Side-chain chemistry between a minibinder and an HD domain protein

How does a small helical protein hold on to a surface where acidic, basic and nonpolar side chains lie side by side? Covering nonpolar groups is generally favorable, but any polar group that loses its water needs a new partner. That is the problem posed by a patch of helices and loops on an HD domain-containing protein from Bacillota, approached here with a 65-residue minibinder.

Target sequence: MNRIKKILHHKIYLDCLQKLKEFEKDREFCKHTLEHFIDVARIMYIMALENDDNIDKELIYAAGLLHDVGRVKEYENGTPHNIAGLDIIRKIMNDAGFYENEINQVLNAVENHRDENGGRDLLSKYLYEADKKSRNCFCCMAYDKCKWSEEEKNRSITK

Starting binder sequence: GPLTEEERDELMRRLYPLLREMREVEDEAEVQRIVAEIFAIADAVGELAAPIKRYVRRVLEKRRQ

Structure prediction before any mutation:
């Protein structure tokens, strides 16, 4: 996982993590932390393994780790994070040594990760589903305030 | 020729305020001028042109509602 090591040590990525922590210091639930991003990436990889898919492990982890970096620009500017993060993701992945086709797959997955039907490729579907399944609703202190319906909430662990 | 990373960064710094303005300005003639500038920047940065244009179209559709 050499390319993932390069993402985790990338100056722009570390700056994004620090800024998210500061923007969200008073947030009660669903914080966008490194722990959350790793959880999404691991759920995506579990899904790929369970479905016997050939998606590259580093590509899955890049998508999971990077998918919410655009939230910094969303906090600063109001541009939705699925658009605002695309240039940052391109830079980090290029510096980490990903190929152009791999970068484009992650950019597409991130752009469409808020839309159940937005991406037809497996990476897009896994990112969308993993992001939803990563919520620990069963122990969330804001369970009763949450906008999600009872059907949407995760009342157990499924990955 | 291809953009340097510094040239791309400058274009992106110009882009984000325009995206905000597009959402906030009420005058439709002004919005169309802002959109034209956004599209020119999007085309210059290249690979991000399609996602940016898709976002702009969604915003414009929402404004009509």
């Amino acid at each position: 996982m050499n390319r993932i090591k390069k993402i985790l040590h990338h100056k722009i990525y570390l700056d994004c993590l620090q800024k998210l922590k500061e923007f969200e210091k008073d947030r009660e639930f669903c914080k966008h932390t490194l722990e959350h991003f790793i959880d999404v990436a691991r759920i995506m990889y579990i899904m790929a393994l369970e479905n016997d898919d050939n998606i590259d492990k580093e590509l899955i982890y890049a998508a999971g780790l990077l998918h919410d970096v655009g939230r910094v620009k969303e906090y600063e500017n109001g541009t939705p994070h699925n658009i605002a993060g695309l240039d940052i993701i391109r830079k980090i992945m290029n510096d980490a040594g990903f190929y152009e086709n791999e970068i484009n797959q992650v950019l597409n997955a991130v752009e469409n990760h808020r839309d159940e039907n937005g991406g037809r490729d497996l990476l897009s579907k896994y990112l969308y589903e993993a992001d939803k399944k990563s919520r620990n609703c069963f122990c969330c202190m804001a369970y009763d305030k949450c906008k999600w319906s009872e059907e949407e909430k995760n009342r157990s662990i499924t990955k | 020729g291809p953009l340097t990373e510094e040239e791309r960064d400058e274009l992106m710094r110009r882009l984000y305020p325009l995206l905000r303005e597009m959402r906030e300005v009420e005058d439709e003639a002004e919005v169309q001028r802002i959109v034209a500038e956004i599209f020119a920047i999007a085309d210059a940065v290249g690979e991000l042109a399609a996602p940016i244009k898709r976002y702009v179209r969604r915003v414009l559709e929402k404004r009509r509602q």

All structures are computed, and each verdict on binding is a prediction from a modeled interface, with nothing measured. Each variant is made from the baseline, the best design so far, and its mutations carry forward only if it becomes the new baseline. Residues belong to the binder unless marked as the target's.

In helix 1, D9 forms a salt bridge with target K91 but lies near the like-charged target D87, while L19 grazes target T79. What do D9P and L19K do?

Result: The pair is predicted to destabilize the complex greatly, and no reliable binding arrangement emerges. Proline may disrupt the helix, and lysine may be costly in a leucine's place, but the effects cannot be separated.

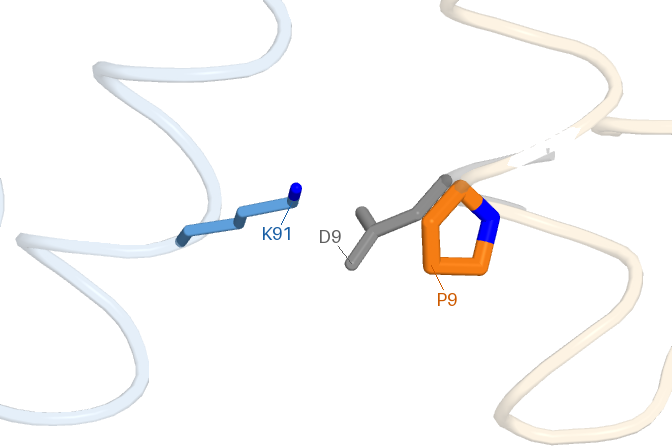
D9P beside target K91, overlaid on the baseline pose, with the old side chain gray, the new one orange and the target residue blue. Only one of the repeated predictions is pictured each time, with dashes for its possible hydrogen bonds; the text counts only contacts that most of the models share.

R23 in helix 1 hydrogen-bonds to target N77 and T79, loop residue E47 pairs with target R90, and P51 in helix 3 rests on target L86 and E111. How does a variant with R23L, E47D and P51F fare?

Result: It is predicted to bind much more tightly and becomes the baseline. The pose shifts, L23 meets target P80, D47 keeps the salt bridge, and F51 spreads across target L86, N104, L107, N108 and E111. L19 also settles against target T79 and I83. Broader nonpolar contact is a likely reason, though no single mutation can be credited.

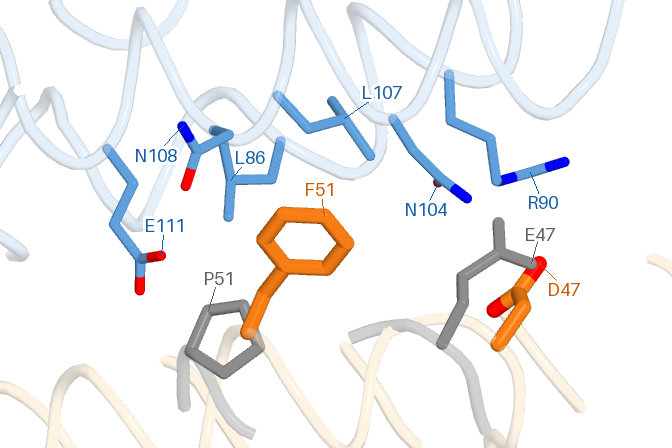
P51F and E47D with target L86, R90, N104, L107, N108 and E111.

V31 in helix 2 and G46 in the loop make no lasting target contact, while D47 pairs with target R90. What follows from V31A, G46K and D47H?

Result: The variant is predicted to bind far more weakly and finds no dependable pose. Histidine removes the negative charge, and the other mutations may disturb the binder's own fold.

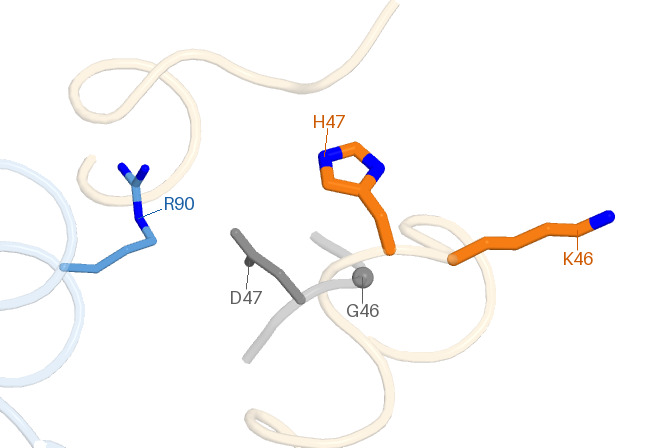
D47H and G46K near target R90, overlaid on the baseline pose.

R20 in helix 1 hydrogen-bonds to the backbone of target N77, D47 pairs with target R90, and F51 covers the patch around target L107. What is the effect of R20Y, D47E and F51K?

Result: These mutations are predicted to destabilize the complex severely, leaving its geometry uncertain. The starting design accommodates E47, so suspicion falls on losing the arginine or trading the ring for a charge.

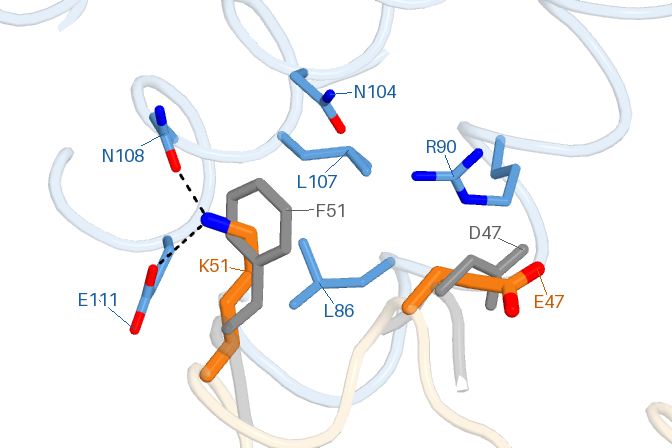
F51K and D47E with target L86, R90, L107 and their neighbors.

R8 in helix 1 pairs with target D87, D47 pairs with target R90, and L48 in helix 3 lies against target L86 and D87. What happens with R8E, D47E and L48Y?

Result: Much weaker binding is predicted. The binder adopts a different pose, in which E8 pairs with target R27, E47 has no steady partner and Y48 brushes target F29. Repulsion between E8 and target D87, or crowding by tyrosine, may dislodge it.

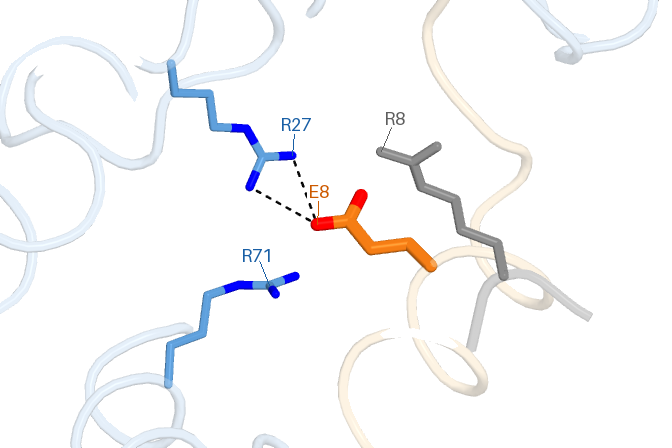
R8E with target R27 and R71, the baseline binder overlaid on the new pose.

Neither R13 in helix 1 nor A50 in helix 3 consistently touches the target. Do R13E and A50P matter?

Result: They are predicted to stabilize the complex and join the baseline. E13 gains a salt bridge with target K73, and Y55 gains contact with target P80 and E111, while P50 has no steady partner. The charge pairing is a plausible cause, although proline near the start of a helix may also help set its shape.

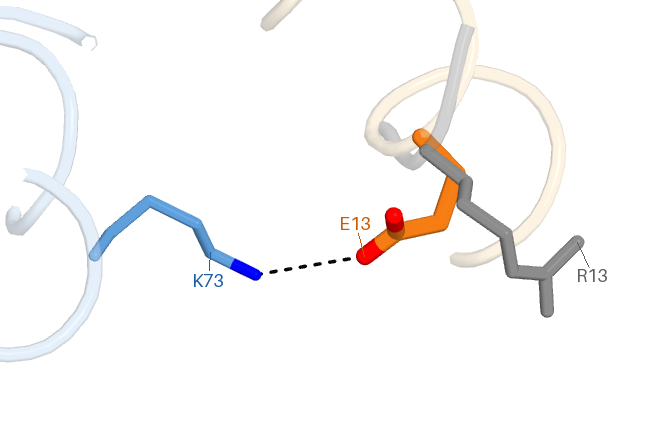
R13E with target K73.

In helix 3, L48 leans on target D87, and Y55 on target P80, I83 and E111. How does the complex respond to L48V and Y55R?

Result: The variant is predicted to bind much more weakly, with no trustworthy placement. Valine is shorter and less suited to helices, and arginine probably matches the nonpolar target P80 and I83 less well than a ring does.

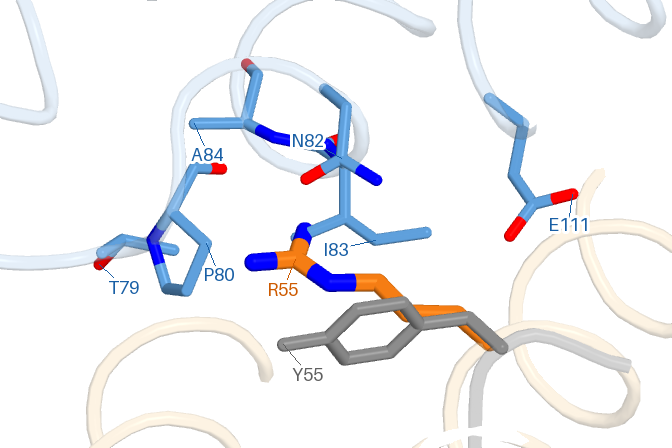
Y55R near target P80, I83 and E111, overlaid on the baseline pose.

L19 contacts target T79 and I83, D47 now only grazes target R90, and F51 covers target N104, L107 and N108. What comes of L19I, D47K and F51L?

Result: A large destabilization is predicted, and the binder cannot be placed reliably. Lysine may be repelled by target R90, and leucine may cover too little of the ring's patch.

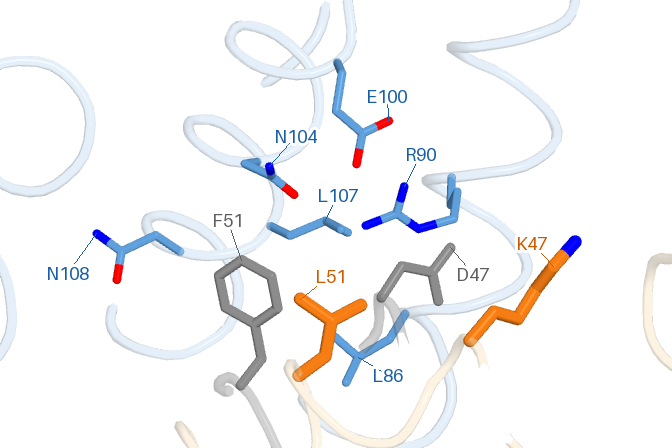
F51L and D47K with target R90, N104, L107, N108 and their neighbors.

R8 forms a salt bridge with target D87, while R54 in helix 3 forms one with target E111 and hydrogen-bonds to target N108. What do R8W and R54A change?

Result: The binder is predicted to hold far more weakly. In a shifted pose, W8 lies on target L86 and D87, A54 scarcely reaches target E111, and E5 loses its salt bridge to target R90. The new packing apparently cannot replace the charge pairs.

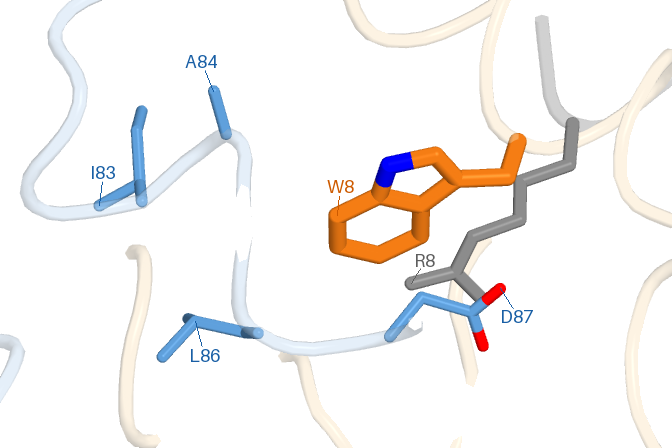
R8W with target I83, A84, L86 and D87, the baseline binder overlaid on the new pose.

A44 in helix 2 has no regular target partner, and D47 lightly touches target R90. Where do A44R and D47P lead?

Result: They are predicted to destabilize the complex strongly. R44 finds no partner, and although P47 rests on target R90, both E5 and R8 lose their salt bridges. An altered loop may be disturbing how helix 1 meets the target.

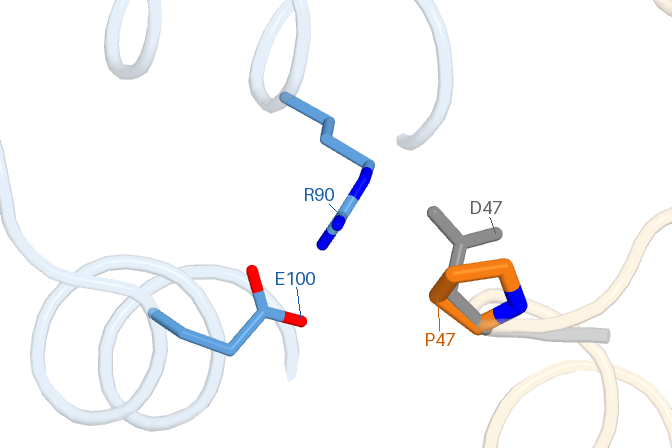
D47P with target R90 and E100.

Along helix 1, E5 pairs with target R90, R8 pairs with target D87, and Y16 nestles against target K73, T79 and A84. What about E5S, R8Y and Y16K?

Result: This variant is predicted to bind much more weakly. S5 loses contact and Y8 only skims the surface, though K16 and D47 form salt bridges with target D87 and R90, respectively. These seem insufficient to replace the original pairs and the ring at position 16.

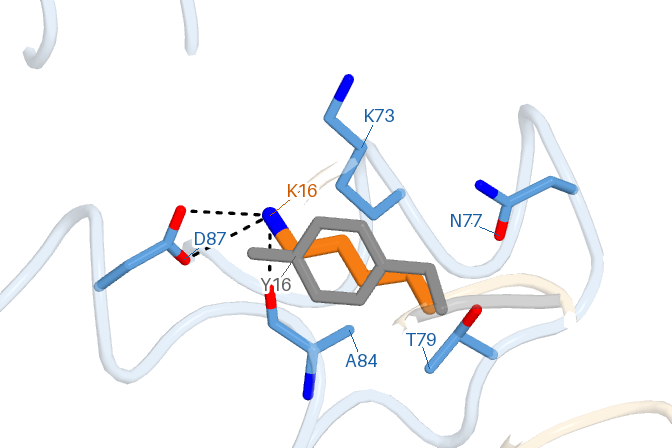
Y16K with target K73, N77, T79, A84 and D87.

L19 sits against target T79 and I83, and L48 against target D87. How do L19Y and L48Y affect binding?

Result: The two tyrosines are predicted to destabilize the complex greatly, and no clear pose results. The rings may be too bulky, a reading consistent with the earlier variant containing L48Y.

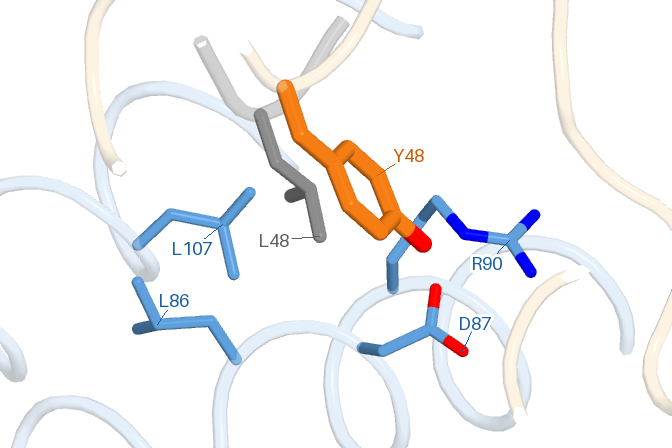
L48Y near target L86, D87, R90 and L107, overlaid on the baseline pose.

E13 pairs with target K73, F51 covers target N104, L107 and N108, and Y55 meets target P80, I83 and E111. What is expected of E13Q, F51Q and Y55R?

Result: Binding is predicted to be far weaker, with no credible arrangement of the partners. Losing a charge pair and both rings probably removes too much of the interface.

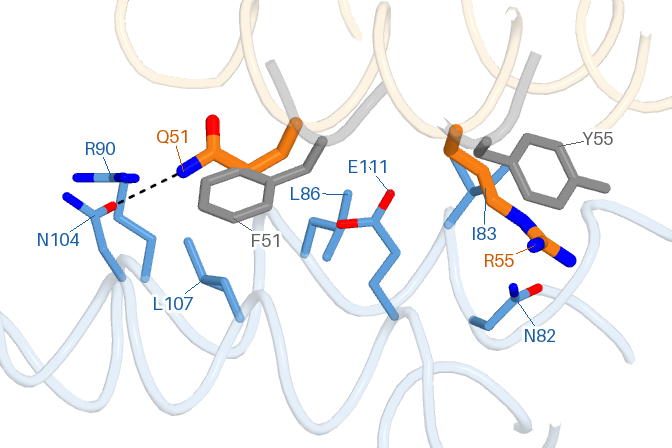
F51Q and Y55R with target I83, L86, L107, E111 and their neighbors.

M22 in helix 1 makes no sustained target contact, while F51 lies over target N104, L107 and N108. How does a variant with M22L and F51H compare?

Result: It is predicted to bind more weakly. H51 keeps those contacts and adds hydrogen bonds to target N104, N108 and E111, while L22 stays out of the interface. The bonds may not repay the cost of stripping water from a polar ring, though M22L could also contribute.

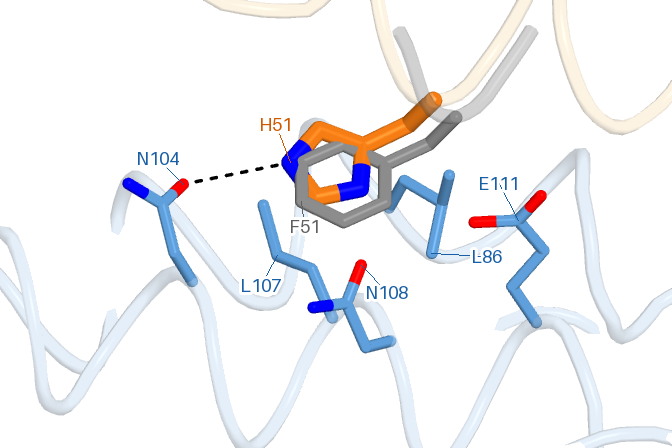
F51H with target L86, N104, L107, N108 and E111.

In helix 1, D9 lies near the like-charged target D87 and E24 has no steady partner, while R58 in helix 3 pairs with target E111 and D115. What do D9E, E24R and R58N bring?

Result: The variant is predicted to bind more tightly and becomes the baseline. Neither E9 nor R24 holds a target contact, and N58 just reaches target H113, but R20 gains hydrogen bonds to target N77 and T79. Those bonds and reduced repulsion at position 9 may outweigh the lost salt bridges.

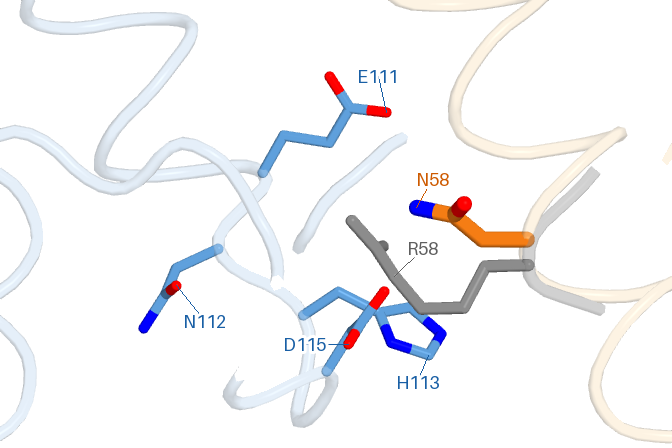
R58N with target E111, N112, H113 and D115.

R8 pairs with target D87, D47 brushes target R90, and F51 rests on target N104, L107 and N108. What is the outcome of R8T, D47E and F51Y?

Result: Together they are predicted to destabilize the complex sharply. E47 pairs with target R90 but nears the like-charged target E100, and Y51 hydrogen-bonds to the backbone of target N104. T8 hardly touches target D87 and E5 loses its salt bridge, so a loosened helix 1 may be responsible.

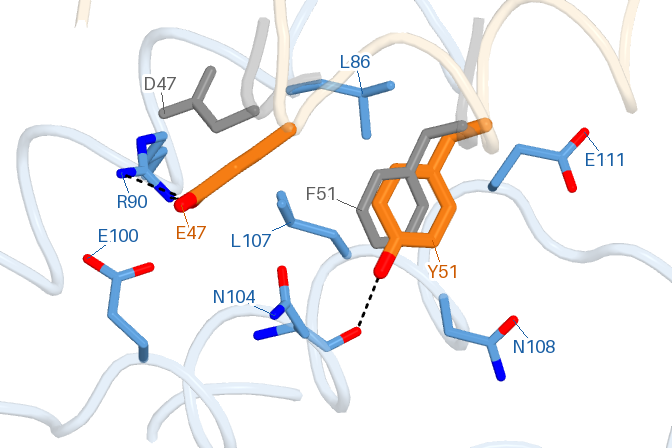
F51Y and D47E with target R90, E100, N104, L107 and their neighbors.

In helix 3, L48 contacts target D87, I52 grazes target I83, and R54 bonds to target N108 and E111. What happens under L48M, I52P and R54I?

Result: The variant is predicted to bind far more weakly, and its pose is unresolved. A proline this far into the helix probably distorts it, and isoleucine cannot make arginine's polar bonds.

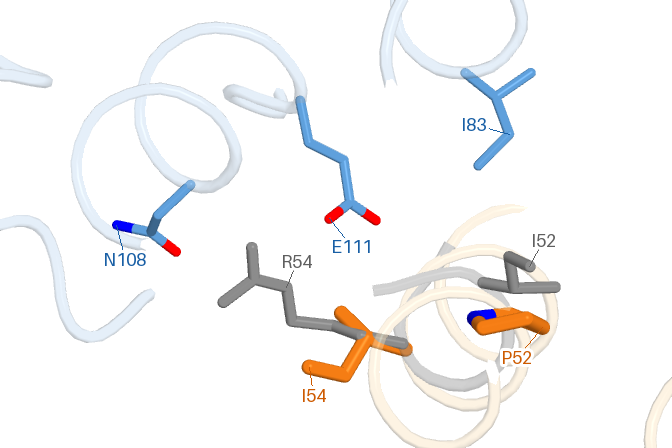
R54I and I52P near target I83, N108 and E111, overlaid on the baseline pose.

E5 and R8 pair with target R90 and D87, respectively, and Y16 lies against target K73, T79 and A84. How do E5Q, R8Y and Y16N play out?

Result: A strongly destabilized complex is predicted. Q5 hydrogen-bonds to target D87 and Y8 to target R90, while N16 retains only target T79. Neutral hydrogen bonds and a smaller side chain appear to be poor substitutes for the charge pairs and Y16.

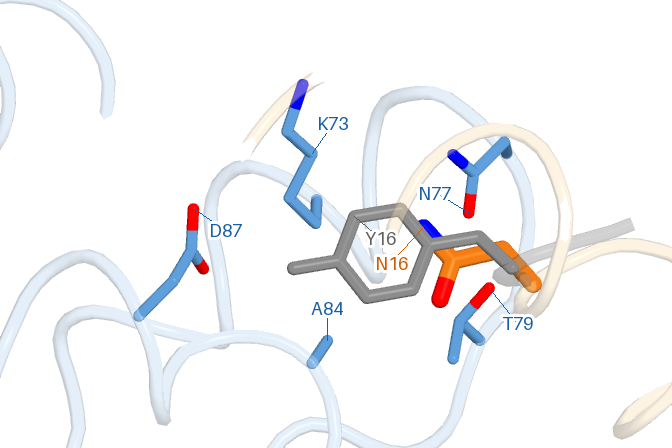
Y16N with target K73, N77, T79, A84 and D87.

R20 lies along target N77, G78 and T79, hydrogen-bonding to that loop, while I52 lightly touches target I83. What do R20E and I52Y do?

Result: The variant is predicted to bind much more weakly. Y52 presses against target I83, and E20 still touches the loop but without the hydrogen bonds. E13 also loses its salt bridge. Glutamate's inability to donate hydrogen bonds is a likely factor, though the larger Y52 may also displace its neighbors.

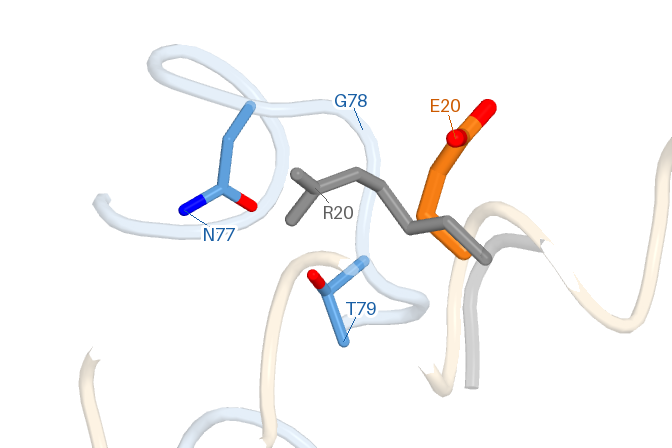
R20E with target N77, G78 and T79.

The best design overall carries D9E, R13E, R23L, E24R, E47D, A50P, P51F and R58N. It is predicted to bind much more tightly than the starting binder, and its interface is modeled with confidence.

Final binder sequence: GPLTEEEREELMERLYPLLREMLRVEDEAEVQRIVAEIFAIADAVGDLAPFIKRYVRNVLEKRRQ

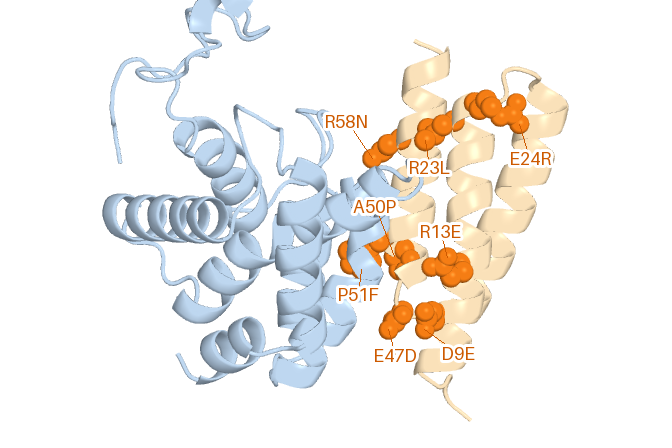
The final complex, with the target pale blue, the binder pale orange and side chains that differ from the start shown as orange spheres.

For this target, the predictions favor an interface carried by helices 1 and 3. On helix 1 they favor complementary charges, with E5 facing target R90, R8 facing target D87 and E13 facing target K73. They also favor the ring of Y16 against target K73, T79 and A84, and a long hydrogen-bond donor, R20, along target N77 to T79. M12, L19 and L23 add nonpolar contact with target D87, I83 and P80, respectively.

On helix 3, the predictions favor leucine at 48, a nonpolar ring at 51 over target N104, L107 and N108, arginine at 54 for target N108 and E111, and tyrosine at 55 over target P80 and I83. They disfavor variants that remove the R8 charge pair, make position 51 polar, enlarge 48 to a ring, drop the acid at 47 or put proline deep within a helix. Because every variant combines mutations, these preferences for individual positions remain inferences.